Client: What stands out about this site on the Staphylococcus hyicus sensor histidine kinase?

Consultant: A phenylalanine on a target strand, offering a binder both its ring and its backbone, beside a helix with further hydrophobic side chains. All structures and binding outcomes here are computed, not measured.

Client: The target sequence is: MNALDYELELESYVINDFVQEQFMSYFNQFHEKGMVVTFHMPTSYRAFIHHESMIRVLDNVTQNSLRYGNNIVNVSIQELQDDLIVCIQNDTMLDLRTEQLSHLFERSYTLDESRTQQQTGVGLYIVKTLMLRQQGDASIQFNQPMFEMRLTLKRDTACVT

The starting nanobody, numbered sequentially, is: QVQLQESGGGLVQAGGSLRLSCAASGGTGSLRAMAWFRQAPGKAREFAAGIQLSDGSTDYEDSVKGRFTISRDNAKNTMYLQMNSLKPEDTAVYYCAATGFRITGRLDSSRLFYYWGKGTQVTVSS

Predicted structure:
């Protein structure tokens, strides 16, 4: 396989729009569960992304917050030099240990697993894979009770006139 | 299920005034912000004014600052847009919008709003 089979063609988009639209598509489900979604995005940012892949990433992350979140979701974007970090944080009643966190991005359960194996983290494997193919990354921070998904993207800093 | 109904649109001479109303019904206790967006023929929908329901703070598009005032009546679950010194450029369909998401920044993105009214026409003649 050549290098093009592992890399996605990236284009510049306002990343705020993708994040806002994705959570909006789940508004009724968050509302019915009694969860409050807060957007902390006072600045608009442009990022290099693959459109379809980023939709899949955000869909998986949003569903994860809906499924495992308890009361709140906080959505923000941080600058880090030439990168942007999309932070999606939710509280959870789950008691996640450090050992479990290291496995959340693994695929191994789905390749050789029987029906009796749990498929935890299958969507997160997809998140990690698609973020890496976009020349970015995905990582998790957990400080009880807060679970935070961090999606690292390349910022487009080109001047707009 | 929240429903929004606009009223108060119509035909007015340049320099005149109109007051738009947006009545909210249904599960309105979940709402956190409301806004007015407008769409002129052949143009994209654009933000006009917004209000945070928690503290009453307001947000305005630059082209309407000082001429438009957004307000609400909590007892009636009604939001208003007082439009003064109207210009032909203000001619548009005006849409009421509402969201249950908490927004800590500006209210100027239509992607922040889940509930939408059907719109009311405002026409400003020269």
């Amino acid at each position: 396989m050549n290098a093009l089979d592992y890399e996605l063609e990236l284009e510049s988009y306002v990343i705020n729009d993708f994040v806002q639209e994705q959570f909006m598509s789940y508004f009724n489900q968050f509302h019915e569960k009694g969860m409050v979604v807060t957007f902390h995005m006072p600045t608009s940012y442009r990022a290099f992304i693959h459109h379809e892949s980023m939709i899949r990433v955000l869909d998986n992350v949003t569903q994860n917050s809906l499924r495992y979140g308890n009361n709140i979701v906080n959505v923000s974007i941080q600058e880090l030099q030439d990168d942007l970090i999309v932070c999606i944080q939710n509280d959870t009643m789950l008691d996640l240990r450090t050992e479990q966190l290291s496995h959340l991005f693994e695929r191994s359960y789905t390749l050789d697993e029987s029906r009796t194996q749990q498929q935890t983290g299958v969507g997160l494997y997809i998140v990690k894979t698609l973020m890496l193919r976009q020349q970015g990354d995905a990582s998790i921070q957990f400080n009880q009770p807060m679970f935070e998904m961090r999606l690292t993207l390349k910022r487009d800093t080109a001047c707009v006139t | 299920q929240v429903q929004l109904q606009e009223s108060g649109g119509g035909l007015v001479q340049a320099g005149g005034s109109l007051r738009l109303s947006c009545a909210a019904s249904g599960g309105t206790g979940s709402l956190r912000a409301m806004a007015w967006f407008r769409q002129a023929p052949g143009k994209a929908r654009e933000f006009a004014a917004g209000i945070q329901l928690s503290d009453g703070s307001t947000d305005y598009e630059d082209s309407v600052k000082g001429r438009f005032t957004i307000s609400r009546d909590n007892a009636k679950n009604t939001m208003y847009l007082q439009m003064n010194s109207l210009k032909p450029e203000d001619t548009a369909v005006y849409y009421c919008a509402a969201t249950g998401f908490r927004i800590t920044g500006r209210l100027d993105s239509s992607r922040l709003f889940y509930y939408w009214g059907k719109g009311t026409q405002v026409t400003v003649s020269s």

Does Thr104→Pro in its CDR3 tend to improve or spoil binding? The threonine hydrogen-bonds to the target's Phe39 backbone and His40, and rests against that histidine.

Consultant: It is predicted to spoil it badly, and no reliable pose emerges. Proline lacks an amide hydrogen and restricts the backbone, which probably disrupts pairing with the target strand.

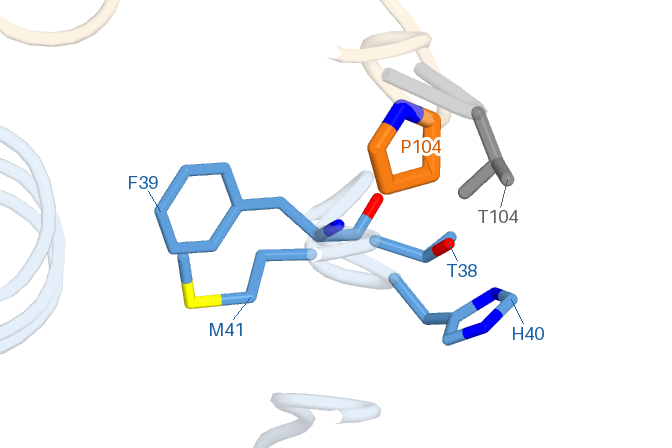
Thr104→Pro overlaid on the earlier pose near target Phe39 and His40, with the old side chain gray, the new one orange and target residues blue. In every panel, a dashed line is a polar contact in that particular model; a bond that most other predictions lack is treated as absent in the text.

Client: Do Arg102→Leu and Arg111→His together compromise recognition? Arg102 pairs with the backbone of target Val37 and Phe39 and touches Thr38; Arg111 forms salt bridges with target Asp17 and Glu21.

Consultant: Yes, predicted recognition suffers, and the placement is uncertain. Shorter, mostly neutral histidine would plausibly lose those salt bridges, but either mutation could be responsible.

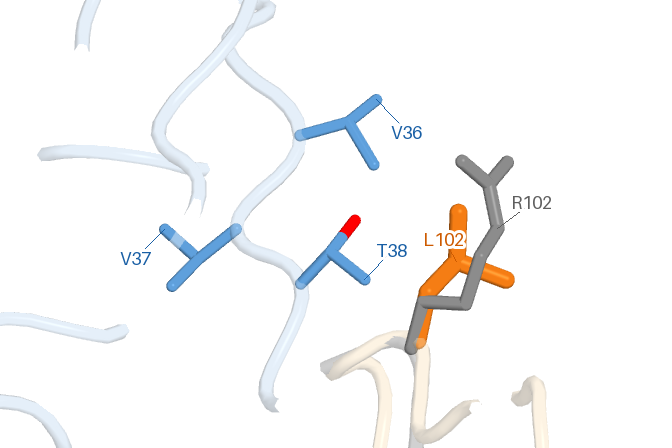
Arg102→Leu near target Val36, Val37 and Thr38.

Client: Rank Phe101→Tyr plus Arg102→Tyr against the working design. Besides Arg102's strand pairing, this involves a ring nestled among target Phe23, Met24, Phe27, Val37 and Phe39.

Consultant: The working design is predicted to bind far more strongly. The candidate finds no dependable pose, and this pair alone cannot show which tyrosine matters.

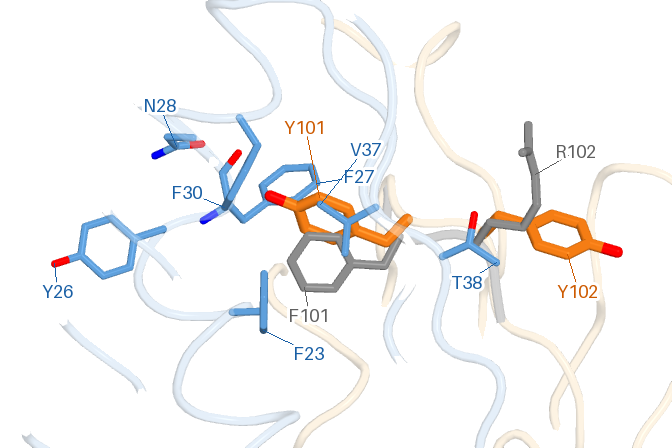
Phe101→Tyr and Arg102→Tyr overlaid on the earlier pose near target Phe23, Phe27, Val37 and Thr38.

Client: Would Phe101→Met, in that same hydrophobic pocket, mature affinity?

Consultant: No, predicted affinity erodes sharply, with no convincing complex. Methionine is greasy but flexible, and probably cannot reproduce a flat ring's fit.

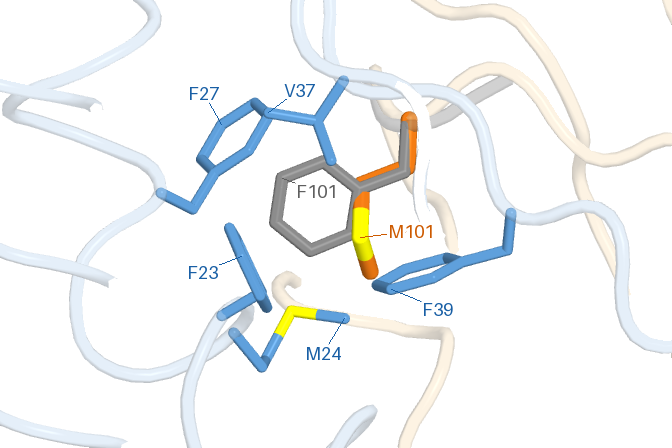
Phe101→Met overlaid on the earlier pose among target Phe23, Met24, Phe27, Val37 and Phe39.

Client: Is Phe101→Gln likely to help or harm binding there?

Consultant: The predicted harm is large, and the binder's position is unresolved. Burying a polar amide among nonpolar side chains would likely cost hydrogen bonds to water without replacing them.

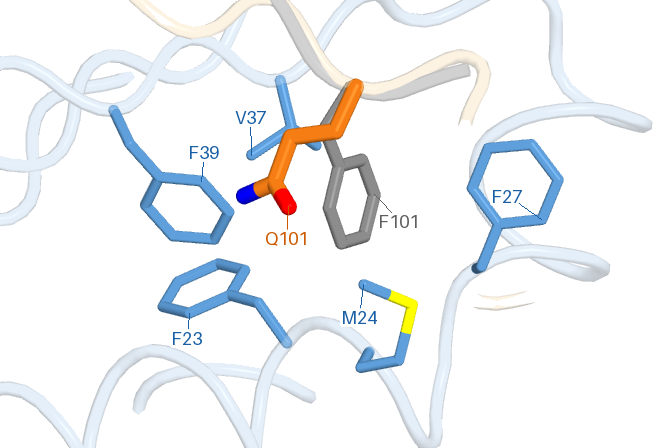
Phe101→Gln overlaid on the earlier pose among target Phe23, Met24, Phe27, Val37 and Phe39.

Client: Does Phe101→Leu compromise recognition of that pocket?

Consultant: Yes, severely in the prediction, which yields no trustworthy arrangement. Hydrophobicity alone seems insufficient; the target's phenylalanines may need a broader, aromatic partner.

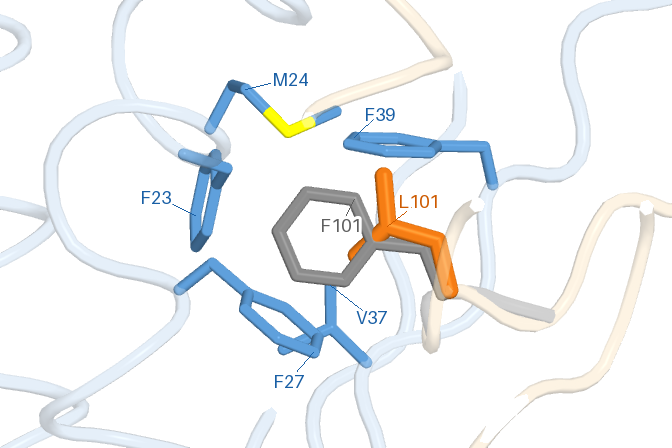
Phe101→Leu overlaid on the earlier pose among target Phe23, Met24, Phe27, Val37 and Phe39.

Client: Which binds more strongly, the working design or Arg102→Tyr alone, at the position beside target Thr38?

Consultant: The working design, by a wide predicted margin; the candidate has no secure pose. Tyrosine could make the same backbone bonds, so arginine's side chain apparently matters too.

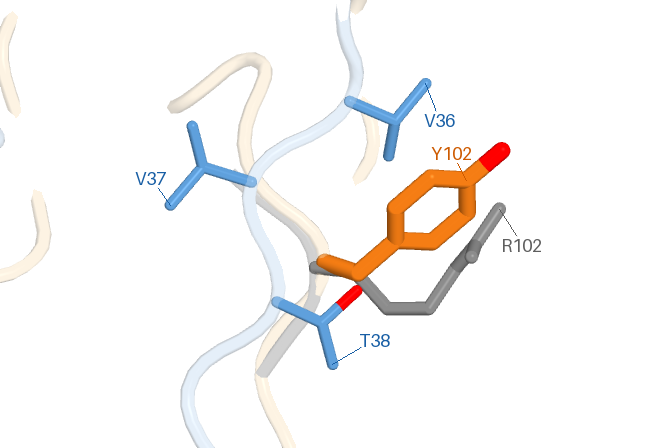
Arg102→Tyr overlaid on the earlier pose near target Val36, Val37 and Thr38.

Client: Would Phe101→Leu with Phe113→Asn mature affinity? Phe101 fills the pocket, while Phe113 only grazes target Met24.

Consultant: No, computed affinity falls steeply, and the contacts are uncertain. The leucine causes a large loss by itself, so we learn little about the asparagine.

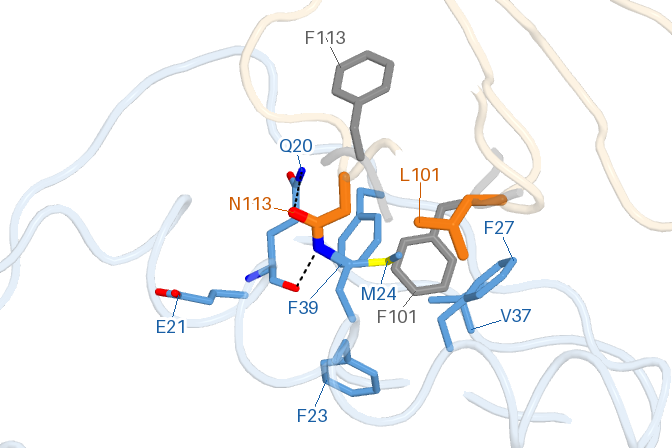
Phe101→Leu and Phe113→Asn near target Phe23, Met24, Phe27 and Phe39.

Client: Does Gly100→Gln improve or spoil binding? The glycine just brushes target Phe27.

Consultant: It is expected to spoil it, and no firm pose appears. A side chain here may crowd the loop or restrict a conformation that glycine permits.

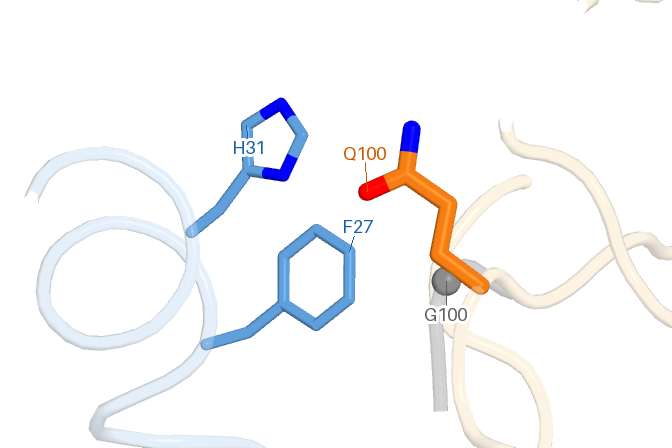
Gly100→Gln near target Phe27 and His31.

Client: Do Phe101→Leu and Tyr115→Asn compromise recognition? Both original rings lie against target Phe27.

Consultant: Yes, modelled recognition drops greatly, leaving no credible placement. Asparagine would probably cover Phe27 less well, but the leucine could account for the loss alone.

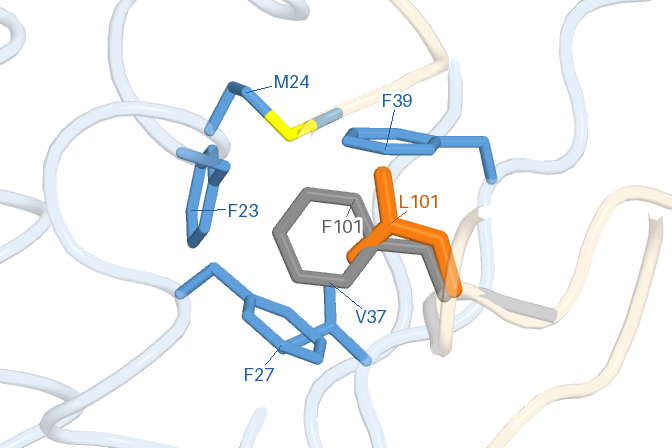
Phe101→Leu overlaid on the earlier pose among target Phe23, Met24, Phe27, Val37 and Phe39.

Client: How does Arg102→Glu rank against the working design? It reverses the charge where the binder pairs with target Val37 and Phe39.

Consultant: It is predicted to be far weaker, without a settled pose. The target is acidic overall, which may favor arginine, although Arg102 shows no salt bridge.

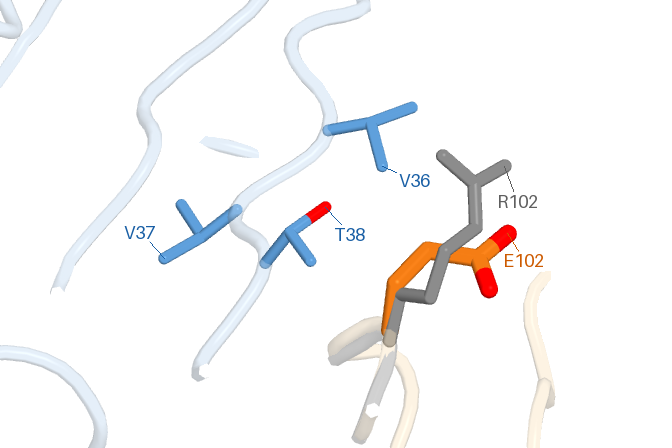
Arg102→Glu near target Val36, Val37 and Thr38.

Client: Would Phe101→Tyr alone, adding a hydroxyl to the ring in the pocket, count as affinity maturation?

Consultant: No, predicted affinity declines, though less than with methionine, glutamine or leucine. The pose remains doubtful. Keeping the ring probably helps, while the hydroxyl may lack room or a polar partner.

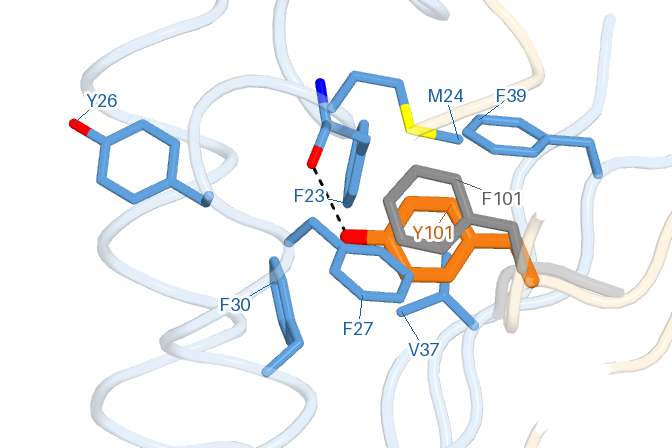
Phe101→Tyr among target Phe23, Met24, Phe27, Val37 and Phe39.

Client: Does Thr104→Val improve or spoil binding? The threonine hydrogen-bonds to target Phe39 and His40.

Consultant: It brings a large predicted improvement and becomes the working design. Valine keeps the backbone bond to Phe39 and still leans on His40, while the hydroxyl's bonds disappear. Unlike proline, it retains an amide hydrogen and suits a strand, and it may be cheaper to bury than threonine.

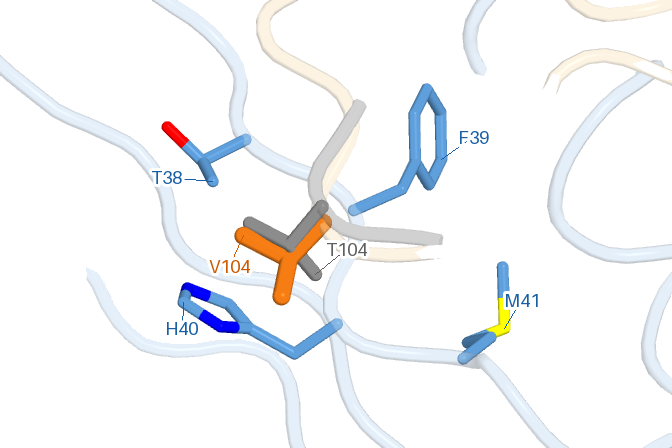
Thr104→Val near target Thr38, Phe39, His40 and Met41.

Client: With Val104 in place, do Phe101→Ser and Phe113→Ile compromise recognition? One ring occupies the pocket, and the other skims target Met24.

Consultant: Yes, the predicted loss is large, with no reliable complex. Small, polar serine would probably leave the pocket unfilled, though neither mutation is isolated here.

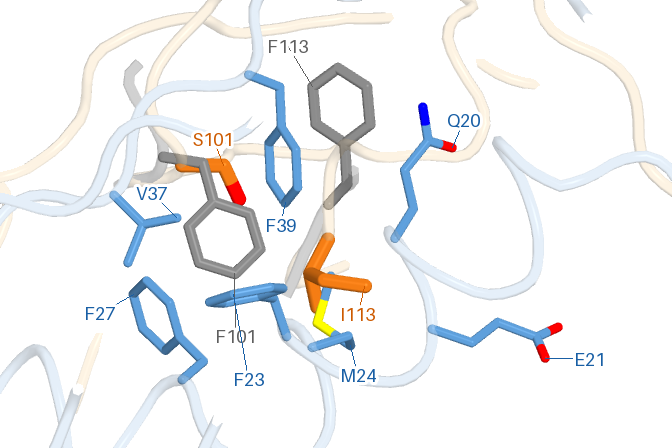
Phe101→Ser and Phe113→Ile overlaid on the earlier pose near target Phe23, Met24, Phe27 and Phe39.

Client: Rank Arg102→Leu alone against the working design, whose arginine pairs with the target strand and touches Thr38.

Consultant: The working design is predicted to be much stronger. Leucine keeps both backbone bonds and contacts target Thr38 and Val36, while the binder's Arg32 loses its hold on Val36. The contacts hardly explain so large a drop; lost positive charge is one possibility shared with tyrosine and glutamate.

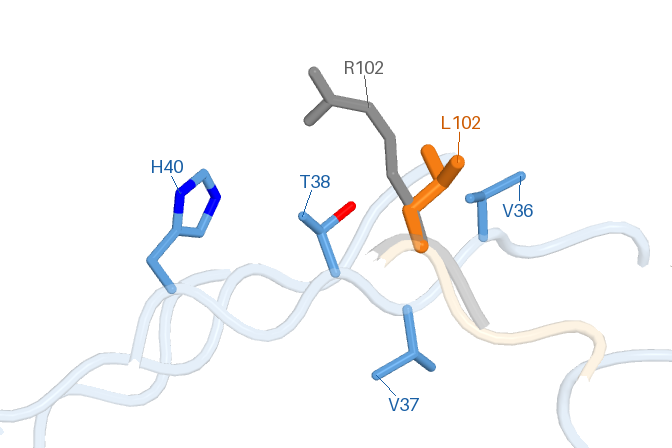
Arg102→Leu near target Val36, Val37, Thr38 and His40.

Client: Would Gly100→Leu mature affinity, given glycine's faint contact with target Phe27?

Consultant: No, computed affinity decreases. Leucine does reach target Phe27 and His31, and the binder's Arg102 gains contact with Val36. As with glutamine, the loop may prefer glycine's small size or flexibility, whatever contacts are added.

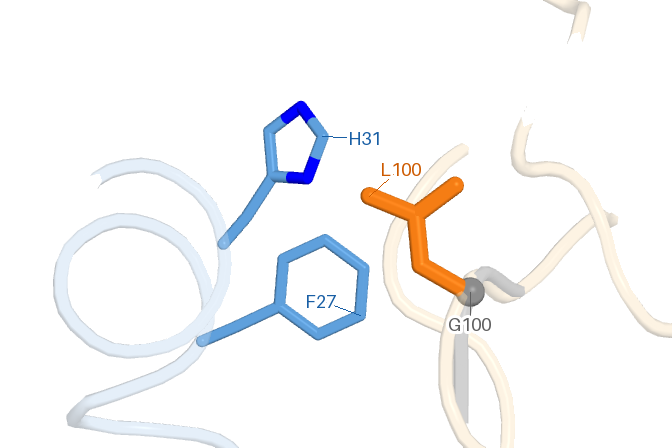
Gly100→Leu near target Phe27 and His31.

Client: Do Gln52→Leu and Phe113→Trp improve or spoil binding? Gln52, in CDR2, has no consistent target contact, and Phe113 grazes target Met24.

Consultant: Together they improve predicted binding, and both enter the working design. Leu52 still has no consistent contact and Trp113 only brushes Met24, but the binder's Val104 gains a backbone hydrogen bond to target Met41. The pair may shape CDR3 indirectly; neither can be credited alone.

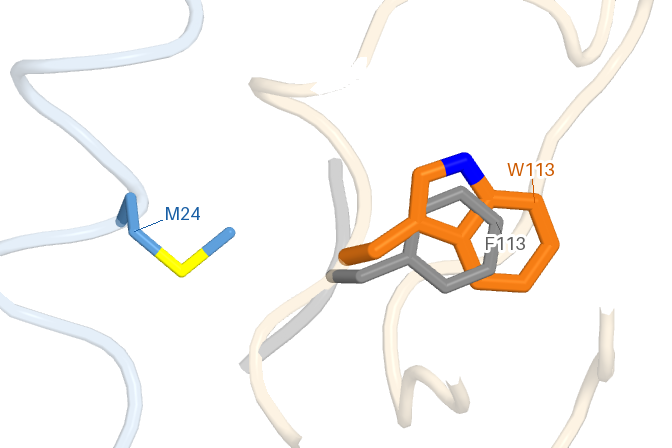
Phe113→Trp near target Met24.

Client: Which design comes out best overall?

Consultant: The one carrying Gln52→Leu, Thr104→Val and Phe113→Trp. It is predicted to bind far better than the start, with a confidently modelled interface.

Its sequence is: QVQLQESGGGLVQAGGSLRLSCAASGGTGSLRAMAWFRQAPGKAREFAAGILLSDGSTDYEDSVKGRFTISRDNAKNTMYLQMNSLKPEDTAVYYCAATGFRIVGRLDSSRLWYYWGKGTQVTVSS

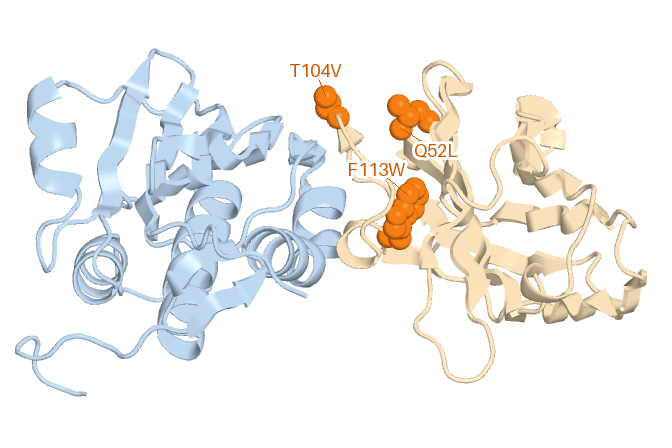
The whole final complex, with the target pale blue, the binder pale orange and side chains that differ from the start as orange spheres.

Client: What does this target want from a binder?

Consultant: The predictions favor a CDR3 that pairs with the target's strand and fills the neighboring pocket. That means phenylalanine at binder position 101, among target Phe23, Met24, Phe27, Val37 and Phe39; arginine at 102, with backbone bonds to Val37 and Phe39; and a small, branched, nonpolar valine at 104, against His40 and backbone-bonded to Phe39 and Met41.

Around this core, the binder's Arg111 forms a salt bridge with target Glu21, Ser109 and Leu112 meet Gln20, Tyr114 and Tyr115 cover Phe27, and Tyr114 hydrogen-bonds to Asn28. Binder Arg32 and Arg106 touch target Val36 and Pro42. None of these supporting residues is mutated alone, so their individual importance is uncertain.

The predictions also favor keeping Leu52 and Trp113 together, and avoiding proline at 104, bulky side chains at 100, nonaromatic or hydroxyl-bearing residues at 101, and loss of the arginine at 102.